Researcher: A phenylalanine beside a pair of lysines marks this site on Bacillus subtilis large ribosomal subunit protein uL24.

The target sequence is: MHVKKGDKVMVISGKDKGKQGTILAAFPKKDRVLVEGVNMVKKHSKPTQANPQGGISNQEAPIHVSNVMPLDPKTGEVTRVGYKVEDGKKVRVAKKSGQVLDK

The starting 67-residue minibinder is: GREAFEALDEDDREMLRFLAERDPVIARLVRRAIESGDVRALAEMAERDFEGAESYERLMRELEAAQ

The predicted pose of the binder on its target:
């Protein structure tokens, strides 16, 4: 997965195209992410003793990871992810600028 | 106990953490399911929210096909 929790990303396709946000959670096995403010859905809570009225709340729903690209921390532009080895570890970099993304 | 939560798929655990951080009612339900050792209830709560993601993806495919 080219992105991880905490990355700033832009949505590049779908109904939320052009929105920017921080990845709130990543689901590598399902190839999905939760992005702050993206794919907001209404959730209907069933009435319970603690919340007898129930309710409708807005919550981010997962989107497929192919719908996002990380933002280059140096330029602020969307970037493809490249990789390089630093200190014996593979790290993600912004492809055009070479800026390290794993900080 | 806690063993029920740790028996979940890592993605399901992460989904439940996300939901519980943001909804006190869900936090209480997750806590009660963990205490009772109800792995099935925990998994079902997580899977329900992933079903919302499937609906979004289906909609996107339909829009793309319509051009």
């Amino acid at each position: 997965m080219h992105v991880k929790k905490g990355d700033k990303v832009m949505v590049i396709s779908g109904k939320d195209k052009g929105k920017q946000g921080t990845i709130l959670a990543a689901f590598p096995k399902k190839d999905r992410v939760l992005v702050e403010g993206v794919n907001m859905v209404k959730k209907h809570s069933k009435p319970t003793q603690a919340n007898p009225q129930g309710g409708i709340s807005n919550q981010e729903a997962p989107i497929h990871v192919s719908n996002v690209m990380p933002l280059d921390p140096k330029t602020g532009e969307v970037t493809r992810v490249g990789y390089k080895v630093e200190d014996g570890k593979k790290v993600r970099v912004a492809k055009k600028s070479g800026q390290v993304l794993d900080k | 106990g806690r063993e029920a939560f740790e028996a979940l798929d890592e993605d399901d655990r992460e989904m439940l953490r996300f939901l519980a951080e943001r909804d006190p009612v869900i936090a209480r339900l997750v806590r009660r399911a963990i205490e009772s050792g109800d792995v099935r209830a925990l998994a079902e709560m997580a899977e329900r929210d992933f079903e919302g993601a499937e609906s979004y993806e289906r909609l996107m495919r339909e829009l793309e096909a319509a051009q």

Modeller: Those are target F27, K29 and K30. Every structure and binding effect here is computed, not measured. Each variant is built on and compared with the template, meaning the best design so far.

Researcher: Does the binder variant with I26F and I34V show enhanced affinity over the start?

Modeller: No, predicted affinity is comparable, so the template stays. Neither isoleucine, both in helix 3, keeps a steady contact with the target. The variant's placement is uncertain, so its contacts explain nothing further.

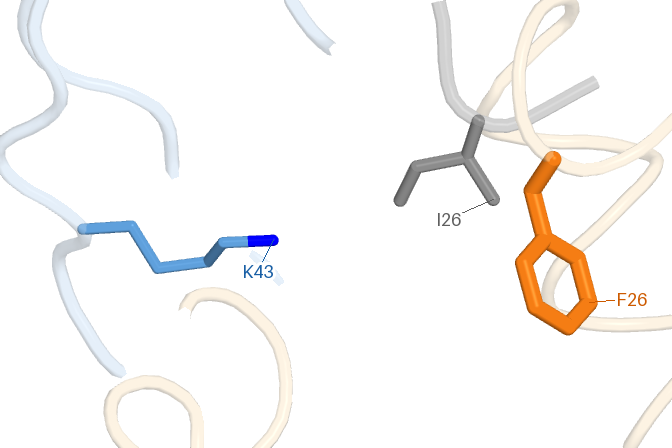
The I26F swap, with the old side chain in gray, the new one in orange and target K43 in blue. Here and below, any dashes link polar atoms that lie close in one sampled model; a bond that most other predictions lack is treated as absent in the text.

Researcher: Would you expect F50Y to loosen the binder's hold?

Modeller: No, the predicted hold tightens slightly, and this becomes the template. In helix 4, F50 rests against target F27, K30 and P62, while tyrosine keeps only F27 and K30. The salt bridge to target K30 passes from binder D12 to E47. These exchanges don't clearly explain the small gain.

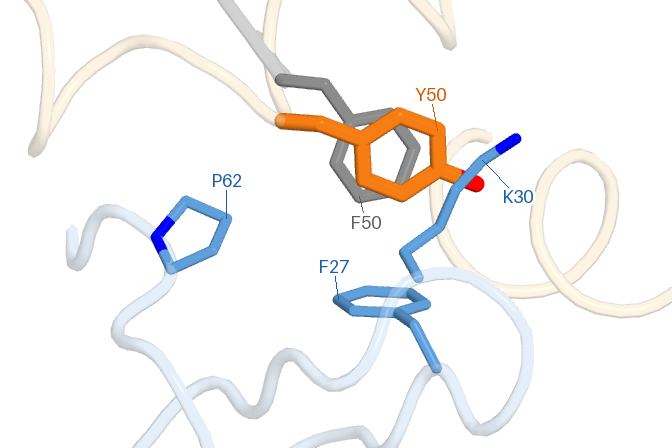
F50Y with target F27, K30 and P62.

Researcher: Does E47Y make the binder stick better?

Modeller: No, it makes predicted binding worse, so E47 stays. Tyrosine lacks the charge for this helix 4 glutamate's salt bridge to target K30. That may be the cost, though the variant cannot be placed reliably.

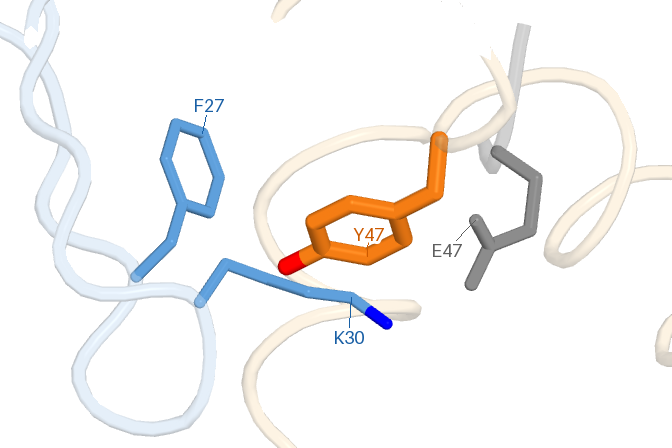
E47Y with target F27 and K30.

Researcher: Do D9W, D11Y and E57W together enhance affinity?

Modeller: No, predicted affinity is diminished, and the swaps are dropped. Binder D9, in a loop, pairs with target K29. D11, in helix 2, hydrogen-bonds to the backbone of target K29 and K30, while E57, in helix 5, only grazes target K15. Bulky aromatics probably suit the lysines less than acids do, but the new pose is doubtful and no single swap can be blamed.

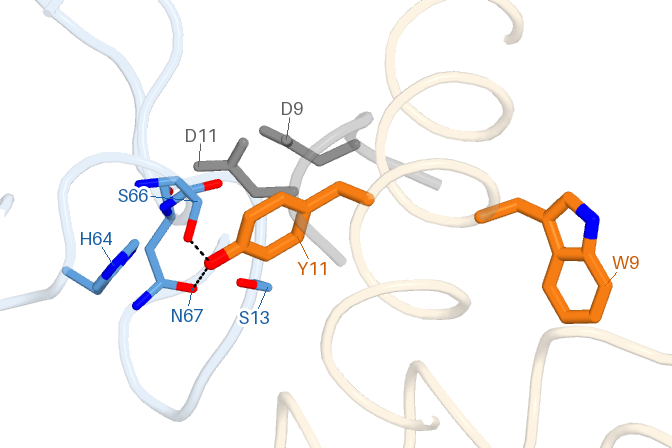
D11Y and D9W, with the old binder laid onto the new pose, and target S13, H64, S66 and N67.

Researcher: Would D49L loosen the hold?

Modeller: No, it tightens the modelled hold and is carried forward. In helix 4, D49 forms a salt bridge with target K43, whereas leucine just brushes target P62. Binder D23 takes over that bridge, and binder M15 and L19 gain packing on target P62 and Q59, respectively, although binder E14 and F18 lose contacts. The benefit may come from this resettling more than from leucine's own contact.

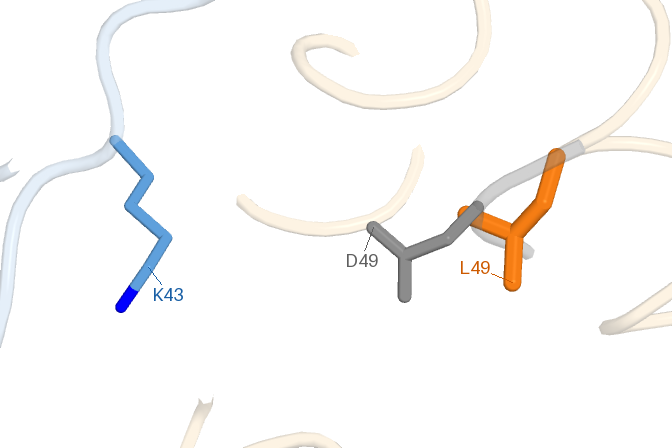
D49L with target K43.

Researcher: Does going back with Y50F make the binder stick better?

Modeller: Yes, it improves predicted binding, so the template has F50 again. The ring keeps target F27 and K30 and regains P62, while a backbone hydrogen bond to target R32 goes. Binder D9 picks up target K30, and binder M15 reaches target L34. Tyrosine has a slight edge alongside D49, so the preference seems to depend on the neighbouring residue.

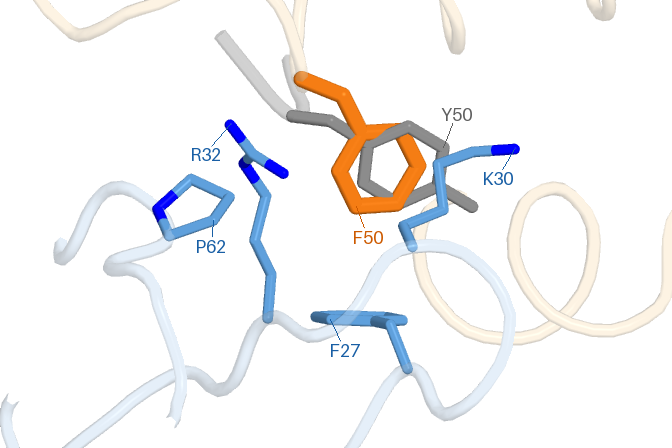
Y50F with target F27, K30, R32 and P62.

Researcher: Does the M60R variant show enhanced affinity over the template?

Modeller: No, computed affinity is diminished, and M60 stays. Both side chains lie against target K43 from helix 5, and arginine adds hydrogen bonds to target S45 and the H44 backbone. However, binder D23 loses its salt bridge to K43, and binder E57 leaves target V41. With other contacts gained too, the balance doesn't readily explain the decline.

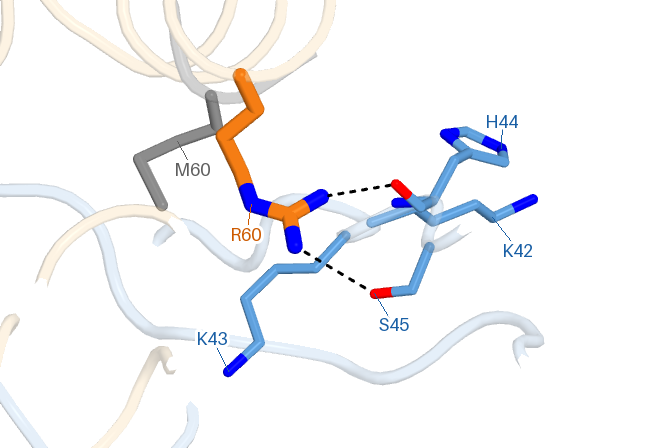
M60R with target K42, K43, H44 and S45.

Researcher: Would you expect L29G, F50A and E57A to loosen the hold?

Modeller: Yes, the predicted hold loosens greatly, so the template stands. Alanine cannot match the reach of F50 across target F27, K30 and P62. Binder E57 had touched target V41, and although L29 has no steady target contact, glycine could destabilize helix 3. Losing the ring is a plausible cause, but the swaps come together and leave no trustworthy pose.

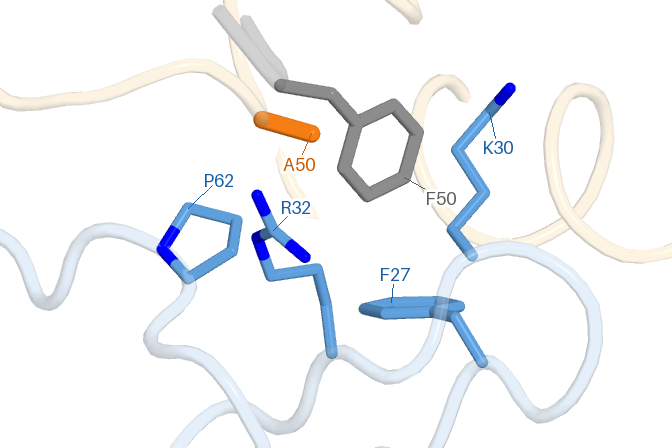
F50A with target F27, K30, R32 and P62.

Researcher: Do F18W, L29A and E57A make the binder stick better?

Modeller: Yes, they improve predicted binding, and all are kept. In helix 2, F18 covers target L24 and L34, and tryptophan extends that to A25 and Q59. Neither alanine holds a target contact, so binder position 57 gives up target V41. The broader ring may suit this largely nonpolar patch, but this variant doesn't isolate its effect.

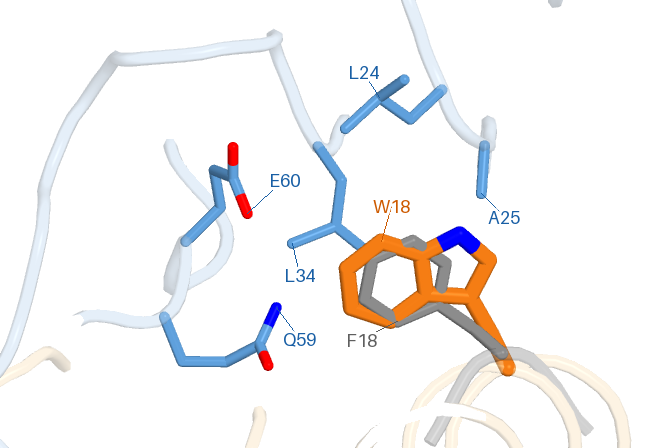
F18W with target L24, A25, L34, Q59 and E60.

Researcher: Does combining L19Y with M60R enhance affinity?

Modeller: Yes, predicted affinity is enhanced, and both join the template. In helix 2, tyrosine keeps leucine's contact with target Q59 and adds a hydrogen bond to the backbone of target E60. Binder R60 keeps methionine's contact with target K43 and bonds to the H44 backbone, while the salt bridge from binder D23 is again lost. Since M60R alone fares worse, tyrosine may supply the gain, though the template has also changed in between.

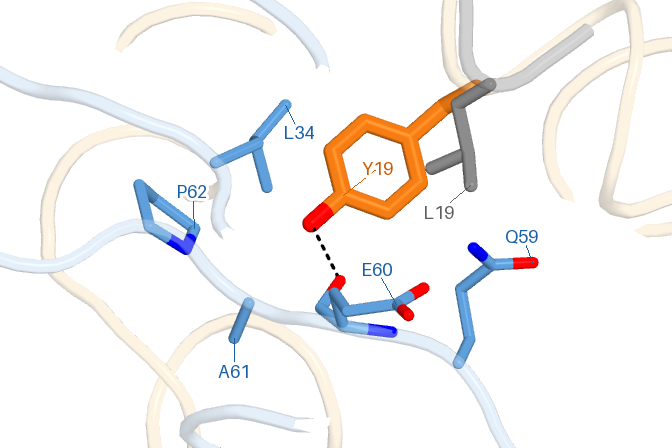
L19Y with target L34, Q59, E60, A61 and P62.

Researcher: Would G52F loosen the hold?

Modeller: No, the modelled hold is about unchanged, and G52 stays. This loop glycine skims target A61 and P62, while phenylalanine finds no lasting contact. Binder Y56 gains target K43, but the added ring itself appears to go unused.

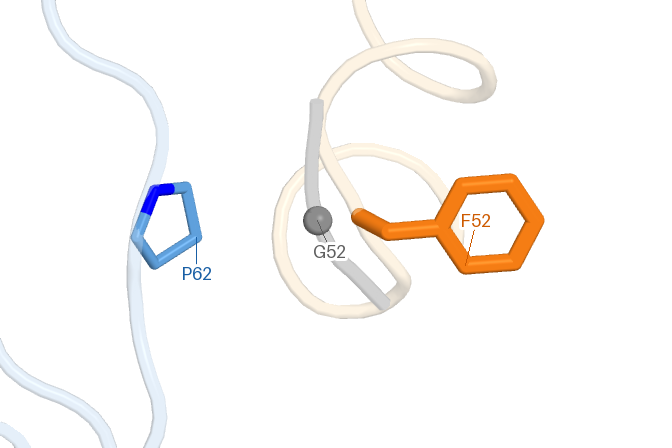
G52F with target P62.

Researcher: Do W18L, F50W and E64Q make the binder stick better?

Modeller: No, they make predicted binding far worse and are dropped. Binder L18 touches target F27 instead of L24, L34 and Q59. W50 keeps the contacts of F50 and adds target P62. In helix 5, Q64 trades packing on target K46 for a hydrogen bond to the H44 backbone. Binder D9 also loses its bridge to target K30. Uncovering the target's leucines may be costly, but the swaps' effects cannot be separated.

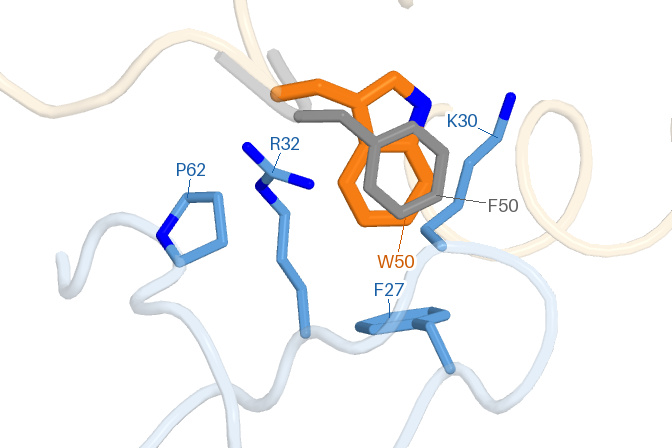
F50W with target F27, K30, R32 and P62.

Researcher: Does the F50I variant show enhanced affinity?

Modeller: No, expected affinity is comparable, so F50 stays. Isoleucine likewise sits against target F27, K30 and R32 and preserves the backbone hydrogen bond to R32. This suggests that a sizeable nonpolar side chain is enough here, even without a ring.

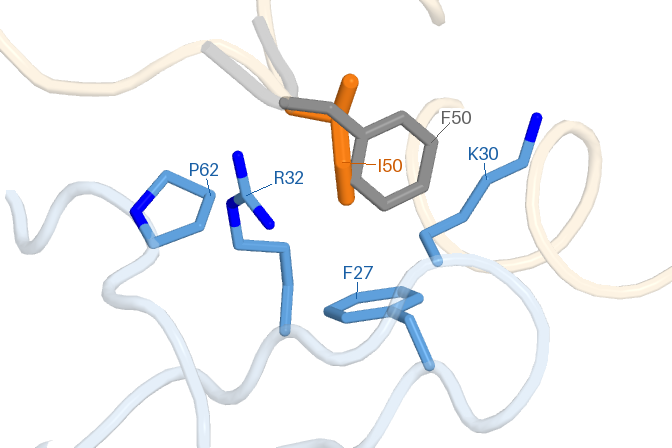
F50I with target F27, K30, R32 and P62.

Researcher: Would you expect W18F to loosen the hold?

Modeller: No, the predicted hold is essentially unchanged, and W18 stays. Phenylalanine gives up target Q59 but still covers L24 and L34. In this template, covering those leucines seems to matter more than tryptophan's extra reach, which cautions against crediting the earlier gain to F18W alone.

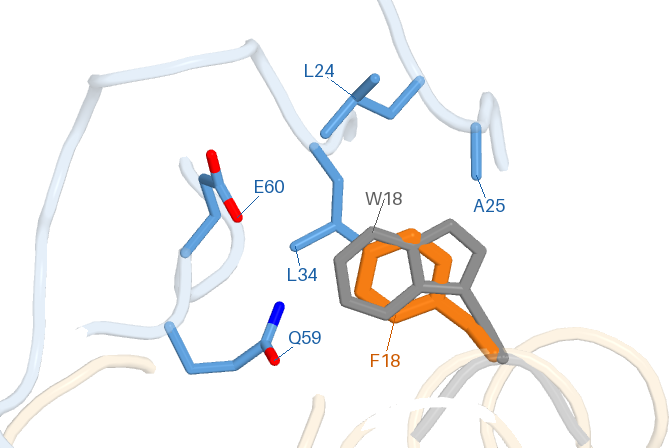
W18F with target L24, A25, L34, Q59 and E60.

Researcher: Do F50D and E64D make the binder stick better?

Modeller: No, they make computed binding far worse, and neither is kept. Binder D50 gains a salt bridge to target R32 but loses F27 and the backbone hydrogen bond. D64 still meets target K46, while binder D9 loses its bridge to target K30. Neither swap is isolated, but a new charge pair probably cannot replace nonpolar packing against F27.

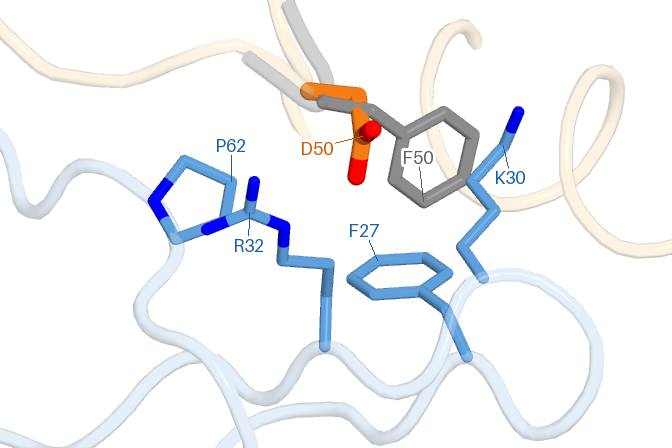
F50D with target F27, K30, R32 and P62.

Researcher: Which design comes out best overall?

Modeller: The template carrying F18W, L19Y, L29A, D49L, E57A and M60R. It is predicted to bind far better than the start, with a confidently modelled interface.

Its sequence is: GREAFEALDEDDREMLRWYAERDPVIARAVRRAIESGDVRALAEMAERLFEGAESYARLRRELEAAQ

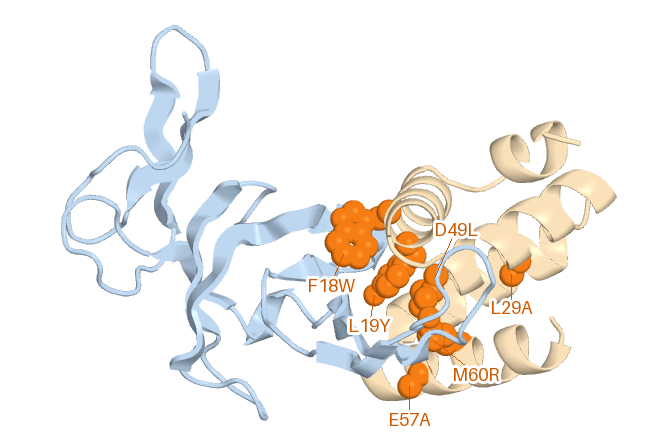
The final complex, with the target in pale blue, the binder in pale orange and side chains that differ from the start as orange spheres.

Researcher: What does this target want from a binder?

Modeller: The predictions favor nonpolar packing edged with acids and hydrogen bonds. Binder position 50 suits a substantial hydrophobic side chain against target F27: phenylalanine, isoleucine or, depending on context, tyrosine. Binder M15 shares that surface. Position 18 suits phenylalanine or tryptophan over target L24 and L34. Binder Y19 and R60 are favored together, reaching the target backbone at E60 and H44, respectively. Acids at binder positions 9, 11 and 12 complement target K29 and K30, whereas position 49 does better with leucine than aspartate.

The predictions disfavor tyrosine at binder position 47, and M60R as a lone swap. They also disfavor variants with alanine or aspartate at 50, leucine at 18 with tryptophan at 50, or aromatics at 9 and 11, although each of those warnings comes from combined swaps.